Client: Our site on the target, the large ribosomal subunit protein uL13 from the Terrabacteria group, is crowded with arginines and lysines, yet small nonpolar patches sit between them. A binder has to answer the positive charge and still cover the patches. These are the sequences.

Target: MKTYVAKPREITREWFVVDAAGKPIGRVATRVAAILRGKHKPIFTPNIDTGDHVIIVNAEKVVLTGNKAEEPIYRHSGYPGGLKTTTRGRILETQPAKLMERAVRGMLPHNKLGAQMIQKLKVYAGPDHPHAAQMPKPLEIEA
Starting binder: DIRETITIIITLIENIRDLRRELRRLERSGRNSRRTRREIRETREMIEDLTFMLEDAIEELIELLNQ

Backbone model:
Amino acid sequence: MKTYVAKPREITREWFVVDAAGKPIGRVATRVAAILRGKHKPIFTPNIDTGDHVIIVNAEKVVLTGNKAEEPIYRHSGYPGGLKTTTRGRILETQPAKLMERAVRGMLPHNKLGAQMIQKLKVYAGPDHPHAAQMPKPLEIEA
Amino acid sequence: DIRETITIIITLIENIRDLRRELRRLERSGRNSRRTRREIRETREMIEDLTFMLEDAIEELIELLNQ
């Protein structure tokens, strides 16, 4: 007797747009990571990327909560003769999209599947993005 | 929104534990290539970033509980 085997179906992926302005970075990253993983979908399977695409805009206006944004952090960049120092606040000023992407990546699995999931994320420092043709749905983040 | 803050805290704790396991795996691999050293450094930096976010989430939770 042959048991029915459910075939993986072509996964339908939607596009969402998230406005990060005024939102704590952790809340944005957690919600975005859940969407990238597909945890909002009934077909969620831990070993398969069932997630959607996410566009983050206004990453430059995200909020670093707490009083540690100005604490020094040390980067070992191969600089001869010393350590380089910076702050998370400085990184937000100079590389806001990178800061936001790192936060989301930290909330994803650290394996090949997580690397696939992060490819569906697009982060923009300002309010505009080039993905209008994808008709992204707005996603609200509670502040 | 205490429930959402607790969810964030739990997620951060779980991911930090996963990263610490990965860091130990990388350190035990015995590889000393430039790529492996970079991966170790990046993993440590991610743990630091998530720890920062965890501390902020805990402070937020305390503030919410004091309202």

Consultant: The binder has two helices facing the target. In the starting model, binder Glu4 and Glu60 pair with target Arg27, Asp49 with Arg88 and Arg102, and Glu55 with Lys68, while Leu12 and Met53 cover target Met107 and Ala103. All these structures, and whether each swap helps or hurts, are computed predictions that no experiment has checked.

Client: Take the mutant I8N/N15E/E45Q first, with two swaps on helix 1 and one on helix 2.

Consultant: It is predicted to weaken binding greatly, so the starting design remains the parent. There, Ile8 packs against target Arg27 and Thr30, Asn15 hydrogen-bonds to the backbone of target Gly106 and Met107, and Glu45 rests on target Arg75. The mutant gives no reliable model, so its new contacts can't be read. Glu15, larger and charged, may not fit where Asn15 did, but the three swaps can't be separated.

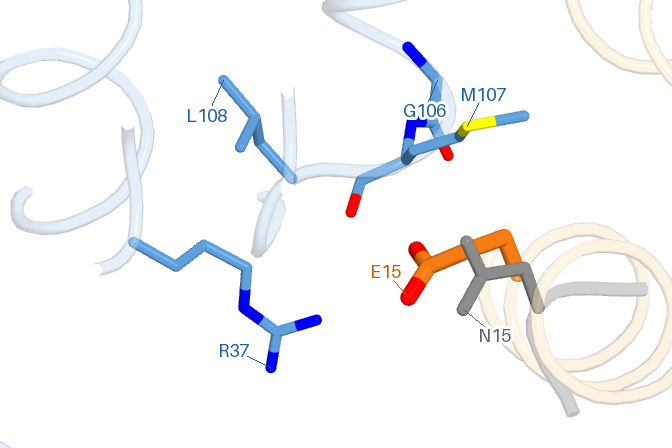
Close-up of N15E, with target residues Arg37, Gly106, Met107 and Leu108. Throughout, dashed lines are the polar contacts of just the one model drawn; the description keeps to bonds found in a majority of the models.

Client: What about L50V alone, on helix 2?

Consultant: Predicted binding stays about the same, and the parent is kept. Leu50 packs on target Gly106, and so does Val50. Nearby, binder Met46 trades target Gly106 for His110, and Thr11 loses target Met107. Both side chains are nonpolar, which probably explains the small effect.

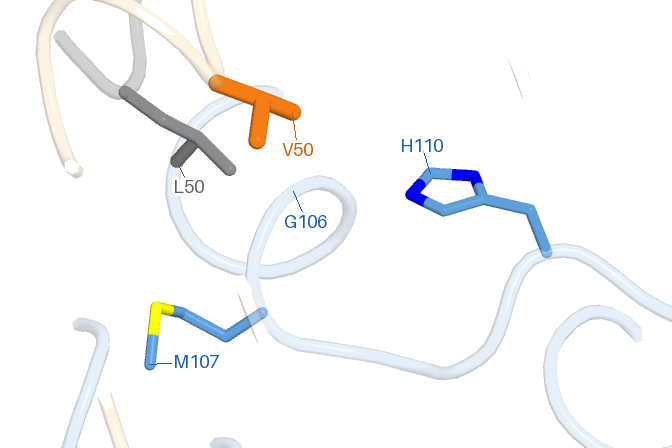
Close-up of L50V, with target residues Gly106, Met107 and His110.

Client: Next, L19F/D56F/E60F, which puts in three phenylalanines.

Consultant: This mutant is predicted to diminish binding, and the parent stands. Leu19 packs on target His110, Asp56 lies against target Thr65, and Glu60 forms a salt bridge with target Arg27. No trustworthy pose shows what the rings do instead. Phe60 has no charge to offer Arg27, a likely part of the loss, though the blame may be shared.

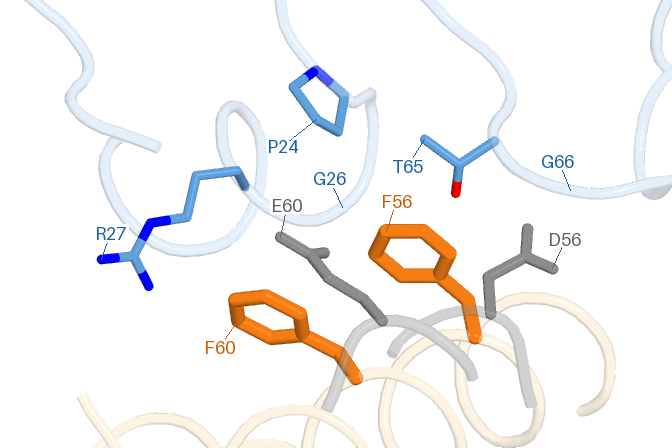
Close-up of D56F and E60F, with target residues Pro24, Gly26, Arg27, Thr65 and Gly66.

Client: And D56A by itself?

Consultant: It is predicted to strengthen binding, so D56A joins the parent. Asp56 packs on target Thr65; Ala56 only grazes Thr65 and Gly66, and binder Thr11 loses target Met107. Fewer contacts come with a better prediction, perhaps because a small, uncharged side chain suits this spot.

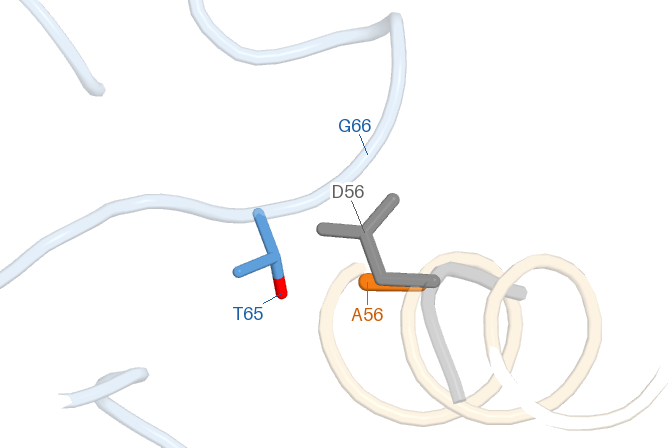
Close-up of D56A, with target residues Thr65 and Gly66.

Client: Now T11V/E59H/E60Y.

Consultant: Binding is predicted to weaken sharply; the parent doesn't change. Thr11 has only a slight contact with target Met107, Glu59 hydrogen-bonds to the backbone of target Asn67, and Glu60 pairs with target Arg27. The mutant's pose is too uncertain to read. As with Phe60, Tyr60 gives up the negative charge facing Arg27, which may contribute.

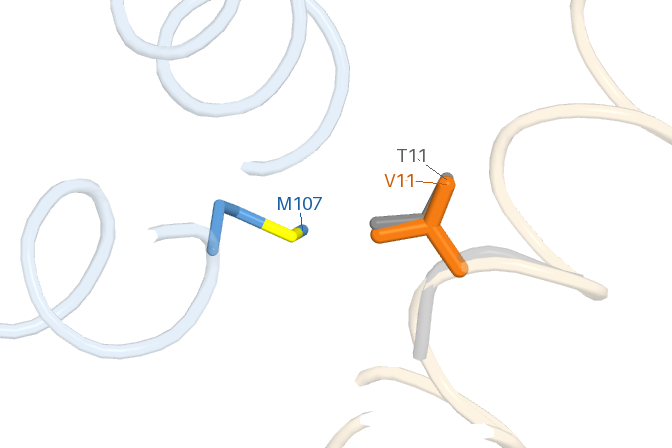
Close-up of T11V laid onto the earlier design's pose, with target residue Met107.

Client: Then E4W/I8D/L19Y, all on helix 1.

Consultant: Together these swaps are predicted to boost binding, and the parent now carries all three. Glu4 pairs with target Arg27 but also sits near the like charge of target Glu142; Trp4 just brushes both. Asp8 takes up the salt bridge to Arg27 and adds a hydrogen bond to target Thr30. Tyr19 still packs on target His110. Moving the negative charge away from Glu142 may help, but no single swap earns the credit.

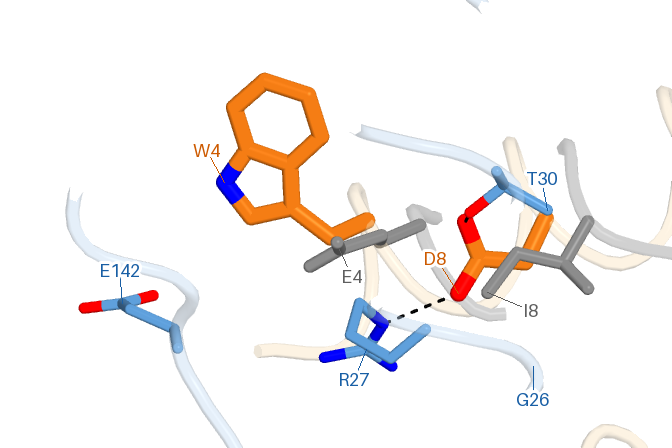
Close-up of I8D and E4W, with target residues Gly26, Arg27, Thr30 and Glu142.

Client: How does E42D/M46Y/D49F do, on helix 2?

Consultant: It is predicted to weaken binding, so the parent holds. Asp42 touches target Arg102 as lightly as Glu42 did. Tyr46 keeps its packing on Arg102 and gains hydrogen bonds to the backbone of target Arg102 and Gly106. Phe49 gives up salt bridges with target Arg75, Arg88 and Arg102 but packs on Arg88, Leu99, Arg102 and Ala103. With gains and losses mixed, the contacts don't settle the cause.

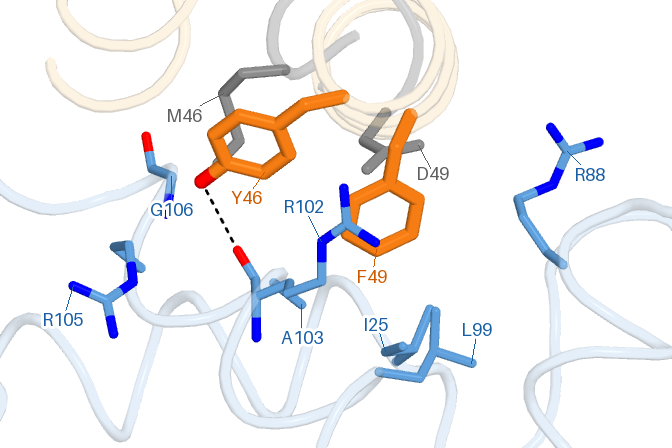
Close-up of D49F and M46Y, with target residues Ile25, Arg88, Leu99, Arg102, Ala103, Arg105 and Gly106.

Client: And W4E/M46Y/F52M?

Consultant: A large drop in binding is predicted, and the parent is unchanged. In it, Trp4 lightly touches target Arg27 and Glu142, Met46 packs on target Arg102 and Gly106, and Phe52 covers target Leu64, Lys68 and Arg88. The mutant has no dependable pose. Glu4 would bring back a like charge near Glu142, a possible factor among three.

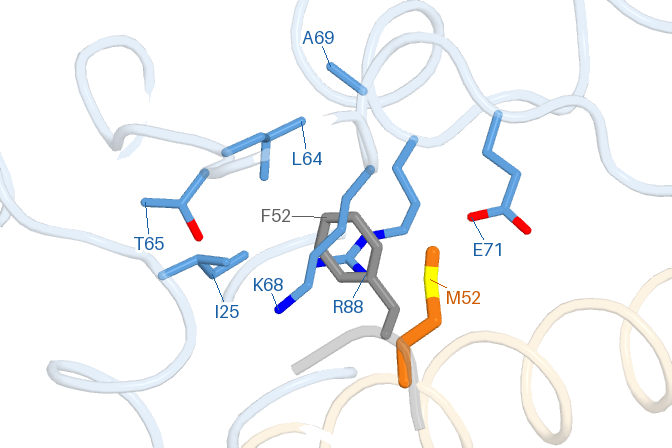
Close-up of F52M, with target residues Ile25, Leu64, Thr65, Lys68, Ala69, Glu71 and Arg88.

Client: Let's consider E22S/F52Q/M53F.

Consultant: The mutant is predicted to diminish binding, and the parent stays. Ser22 replaces Glu22's packing on target His110 with a hydrogen bond. Gln52 hydrogen-bonds to target Arg88 but loses the packing on Leu64 and Lys68. Phe53 keeps target Gly26 and Ala103 and adds Ile25 and Met107. Polar Gln52 may cover the surface less well than a nonpolar side chain, though the swaps aren't tested apart.

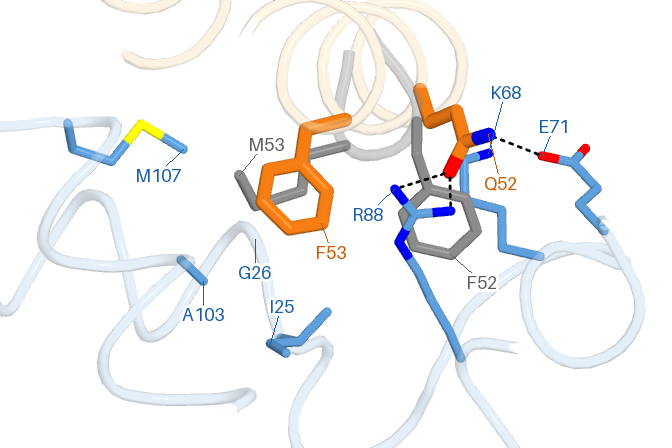
Close-up of F52Q and M53F, with target residues Ile25, Gly26, Lys68, Arg88, Ala103 and others nearby.

Client: What of A57V, a single swap on helix 2?

Consultant: It is predicted to weaken binding, so Ala57 remains in the parent. Neither Ala57 nor Val57 holds a steady contact with the target. The one change is that binder Met53 loses target Gly26. Val57's extra bulk might disturb the helix's placement, but the contacts explain little.

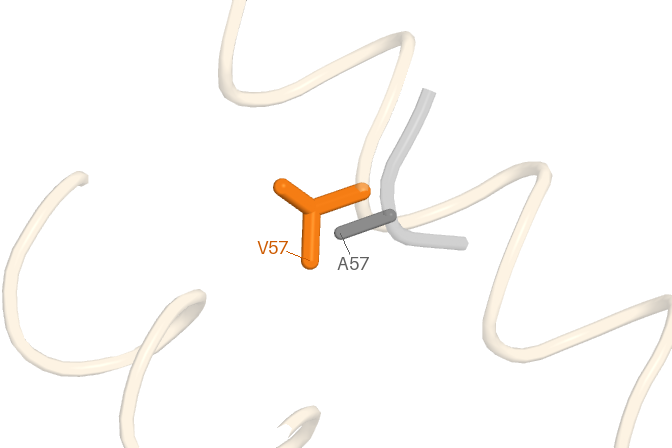
Close-up of A57V, with no target residue near enough to be drawn.

Client: Next comes D8G/N15Y/Y19F.

Consultant: Binding is predicted to fall steeply, and the parent is retained. Asp8 bridges to target Arg27 and hydrogen-bonds to Thr30, Asn15 packs on target Met107, and Tyr19 on His110. No clear pose emerges for the mutant. Tyr15 is much larger than Asn15 and may be hard to fit, but all three swaps remain suspects.

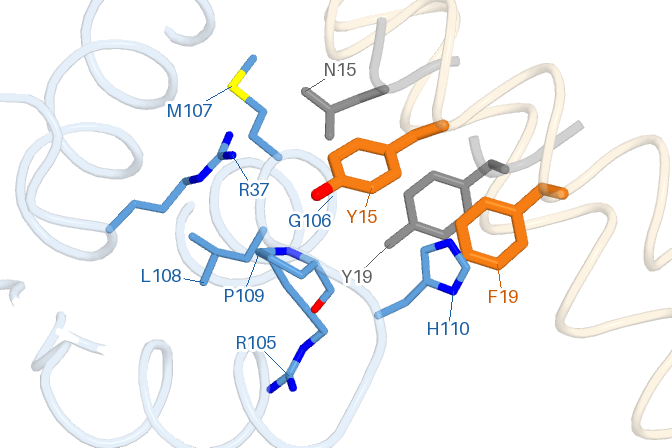
Close-up of N15Y and Y19F, with target residues Arg37, Arg105, Gly106, Met107, Leu108, Pro109 and His110.

Client: And I10T/E45D/F52M?

Consultant: This one is predicted to weaken binding severely; the parent survives. Position 10 has no steady target contact before or after. Asp45 keeps its packing on target Arg75 and gains a salt bridge, while Met52 keeps Lys68 and Arg88 but loses Leu64. Binder Glu48 also loses its backbone hydrogen bond to Arg88. These modest shifts don't account for so large a drop.

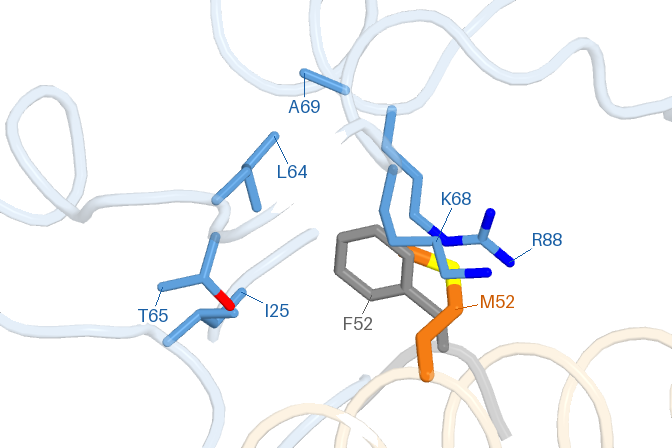
Close-up of F52M, with target residues Ile25, Leu64, Thr65, Lys68, Ala69 and Arg88.

Client: Now D49F alone.

Consultant: Predicted binding is essentially level with the parent, which is kept. Asp49's salt bridges with target Arg75, Arg88 and Arg102 give way to packing on Leu99, Arg102 and Ala103. Nonpolar contact probably makes up for the lost charge. So D49F alone doesn't explain the weaker triple mutant that contained it.

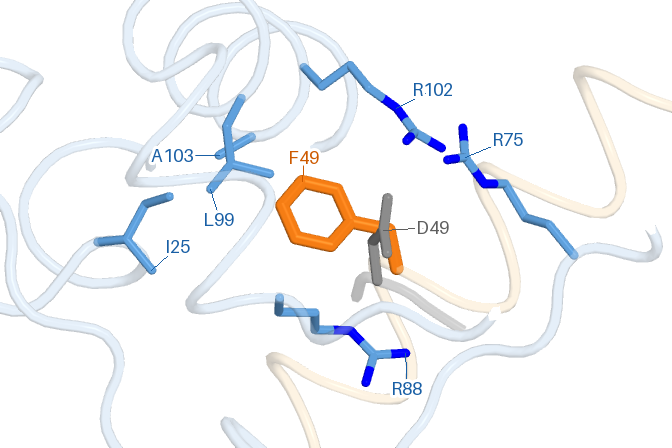
Close-up of D49F, with target residues Ile25, Arg75, Arg88, Leu99, Arg102 and Ala103.

Client: Try D8A/M46F/A56D.

Consultant: It is predicted to diminish binding, leaving the parent as it was. Ala8 loses the bridge to target Arg27 but still packs on Thr30. Phe46 keeps target Arg102 and Gly106 and adds Arg105. Asp56 gains a hydrogen bond to target Thr65 and a salt bridge with Lys68. Those gains don't rescue the mutant; a larger, charged side chain at 56 may again be unwelcome, though the swaps came together.

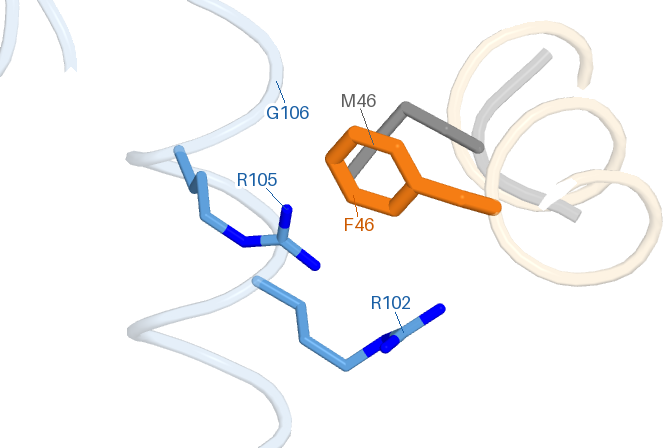
Close-up of M46F, with target residues Arg102, Arg105 and Gly106.

Client: And D8A/Y19L/M53V?

Consultant: The trio is predicted to strengthen binding and becomes part of the parent. The pose shifts: Ala8 gives up target Arg27 and Thr30 for Met107, Leu19 loses His110, and Val53 keeps Ala103 but not Gly26. Elsewhere, Trp4 now packs on target Ala34 and Lys39, and Thr11 hydrogen-bonds to Arg37. Trp4's broad aromatic surface may be better used here, but the gain belongs to the set.

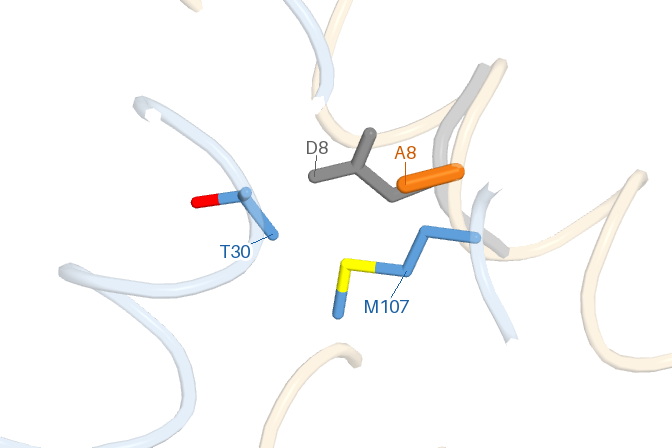
Close-up of D8A, with the old binder laid onto the new pose and target residues Thr30 and Met107.

Client: What does D49Q do?

Consultant: Little overall: predicted binding is about equal, and the parent keeps Asp49. Gln49 loses the salt bridges with target Arg75, Arg88 and Arg102, but hydrogen-bonds to Thr94 and Arg102 and packs on Ile91. The pose moves, and Thr11 loses target Arg37. New polar contacts probably offset the missing charge.

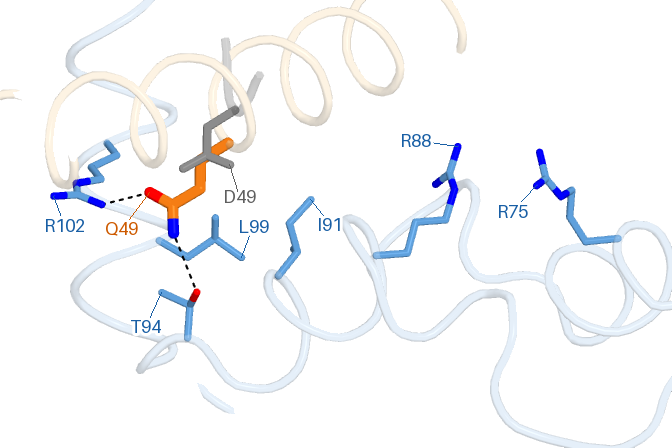
Close-up of D49Q, with target residues Arg75, Arg88, Ile91, Thr94, Leu99 and Arg102.

Client: And F52M as a lone swap?

Consultant: It is predicted to boost binding, so Met52 enters the parent. Phe52 packs on target Ile25, Lys68 and Arg88; Met52 packs on Arg88 and Leu99. Binder Glu59 gains target Thr65, while Glu45 and Glu48 lose Arg75. Met52 stays nonpolar without the ring's bulk, which may suit this pose. The earlier mutants with F52M had other swaps and a different parent, so they don't contradict this.

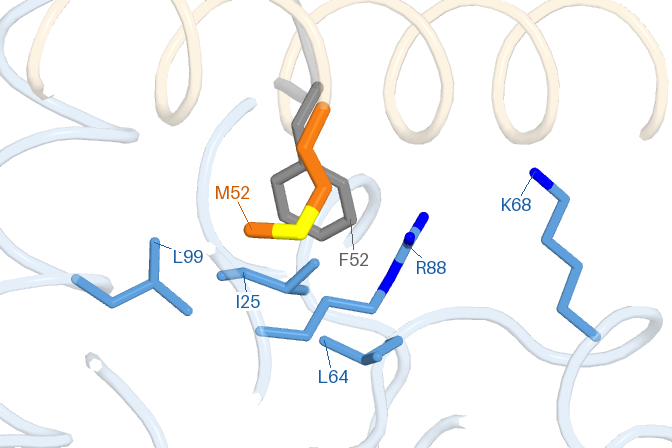
Close-up of F52M, with target residues Ile25, Leu64, Lys68, Arg88 and Leu99.

Client: Which design is best overall, then?

Consultant: This last parent, which differs from the start by E4W/I8A/F52M/M53V/D56A and is predicted to bind far more strongly.

Final binder: DIRWTITAIITLIENIRDLRRELRRLERSGRNSRRTRREIRETREMIEDLTMVLEAAIEELIELLNQ

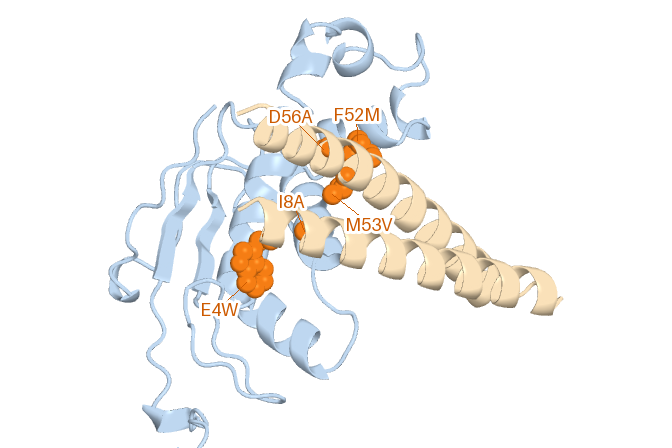
The whole final complex, with the target in pale blue, the binder in pale orange and the side chains that differ from the start as orange spheres.

Client: So what does this target want from a binder?

Consultant: The predictions favor negative charge on helix 2 facing the basic residues: Glu60 and Glu63 toward target Arg27, and Glu55 and Glu59 toward Lys68. Aromatic swaps at 60 appear only in weaker mutants, always in company. Position 49 is tolerant, since Asp, Phe and Gln come out about equal.

Nonpolar side chains suit the patches: Leu12 and Leu50 near target Gly106, where Val50 does as well, Val53 on Ala103, and Met52 by Leu99. On helix 1, Trp4 covers target Ala34 and the nonpolar parts of Arg37 and Lys39, and Asn15 hydrogen-bonds to the backbone of Gly106 and Leu108. Glu15 and Tyr15 both appear in much weaker mutants, though never alone.

Keep position 56 small, and avoid added bulk at 57, where A57V alone is predicted to hurt. Position 19 stays unresolved, because its swaps always came with others. A new contact is not enough by itself: several mutants gain contacts and are still predicted to bind less well.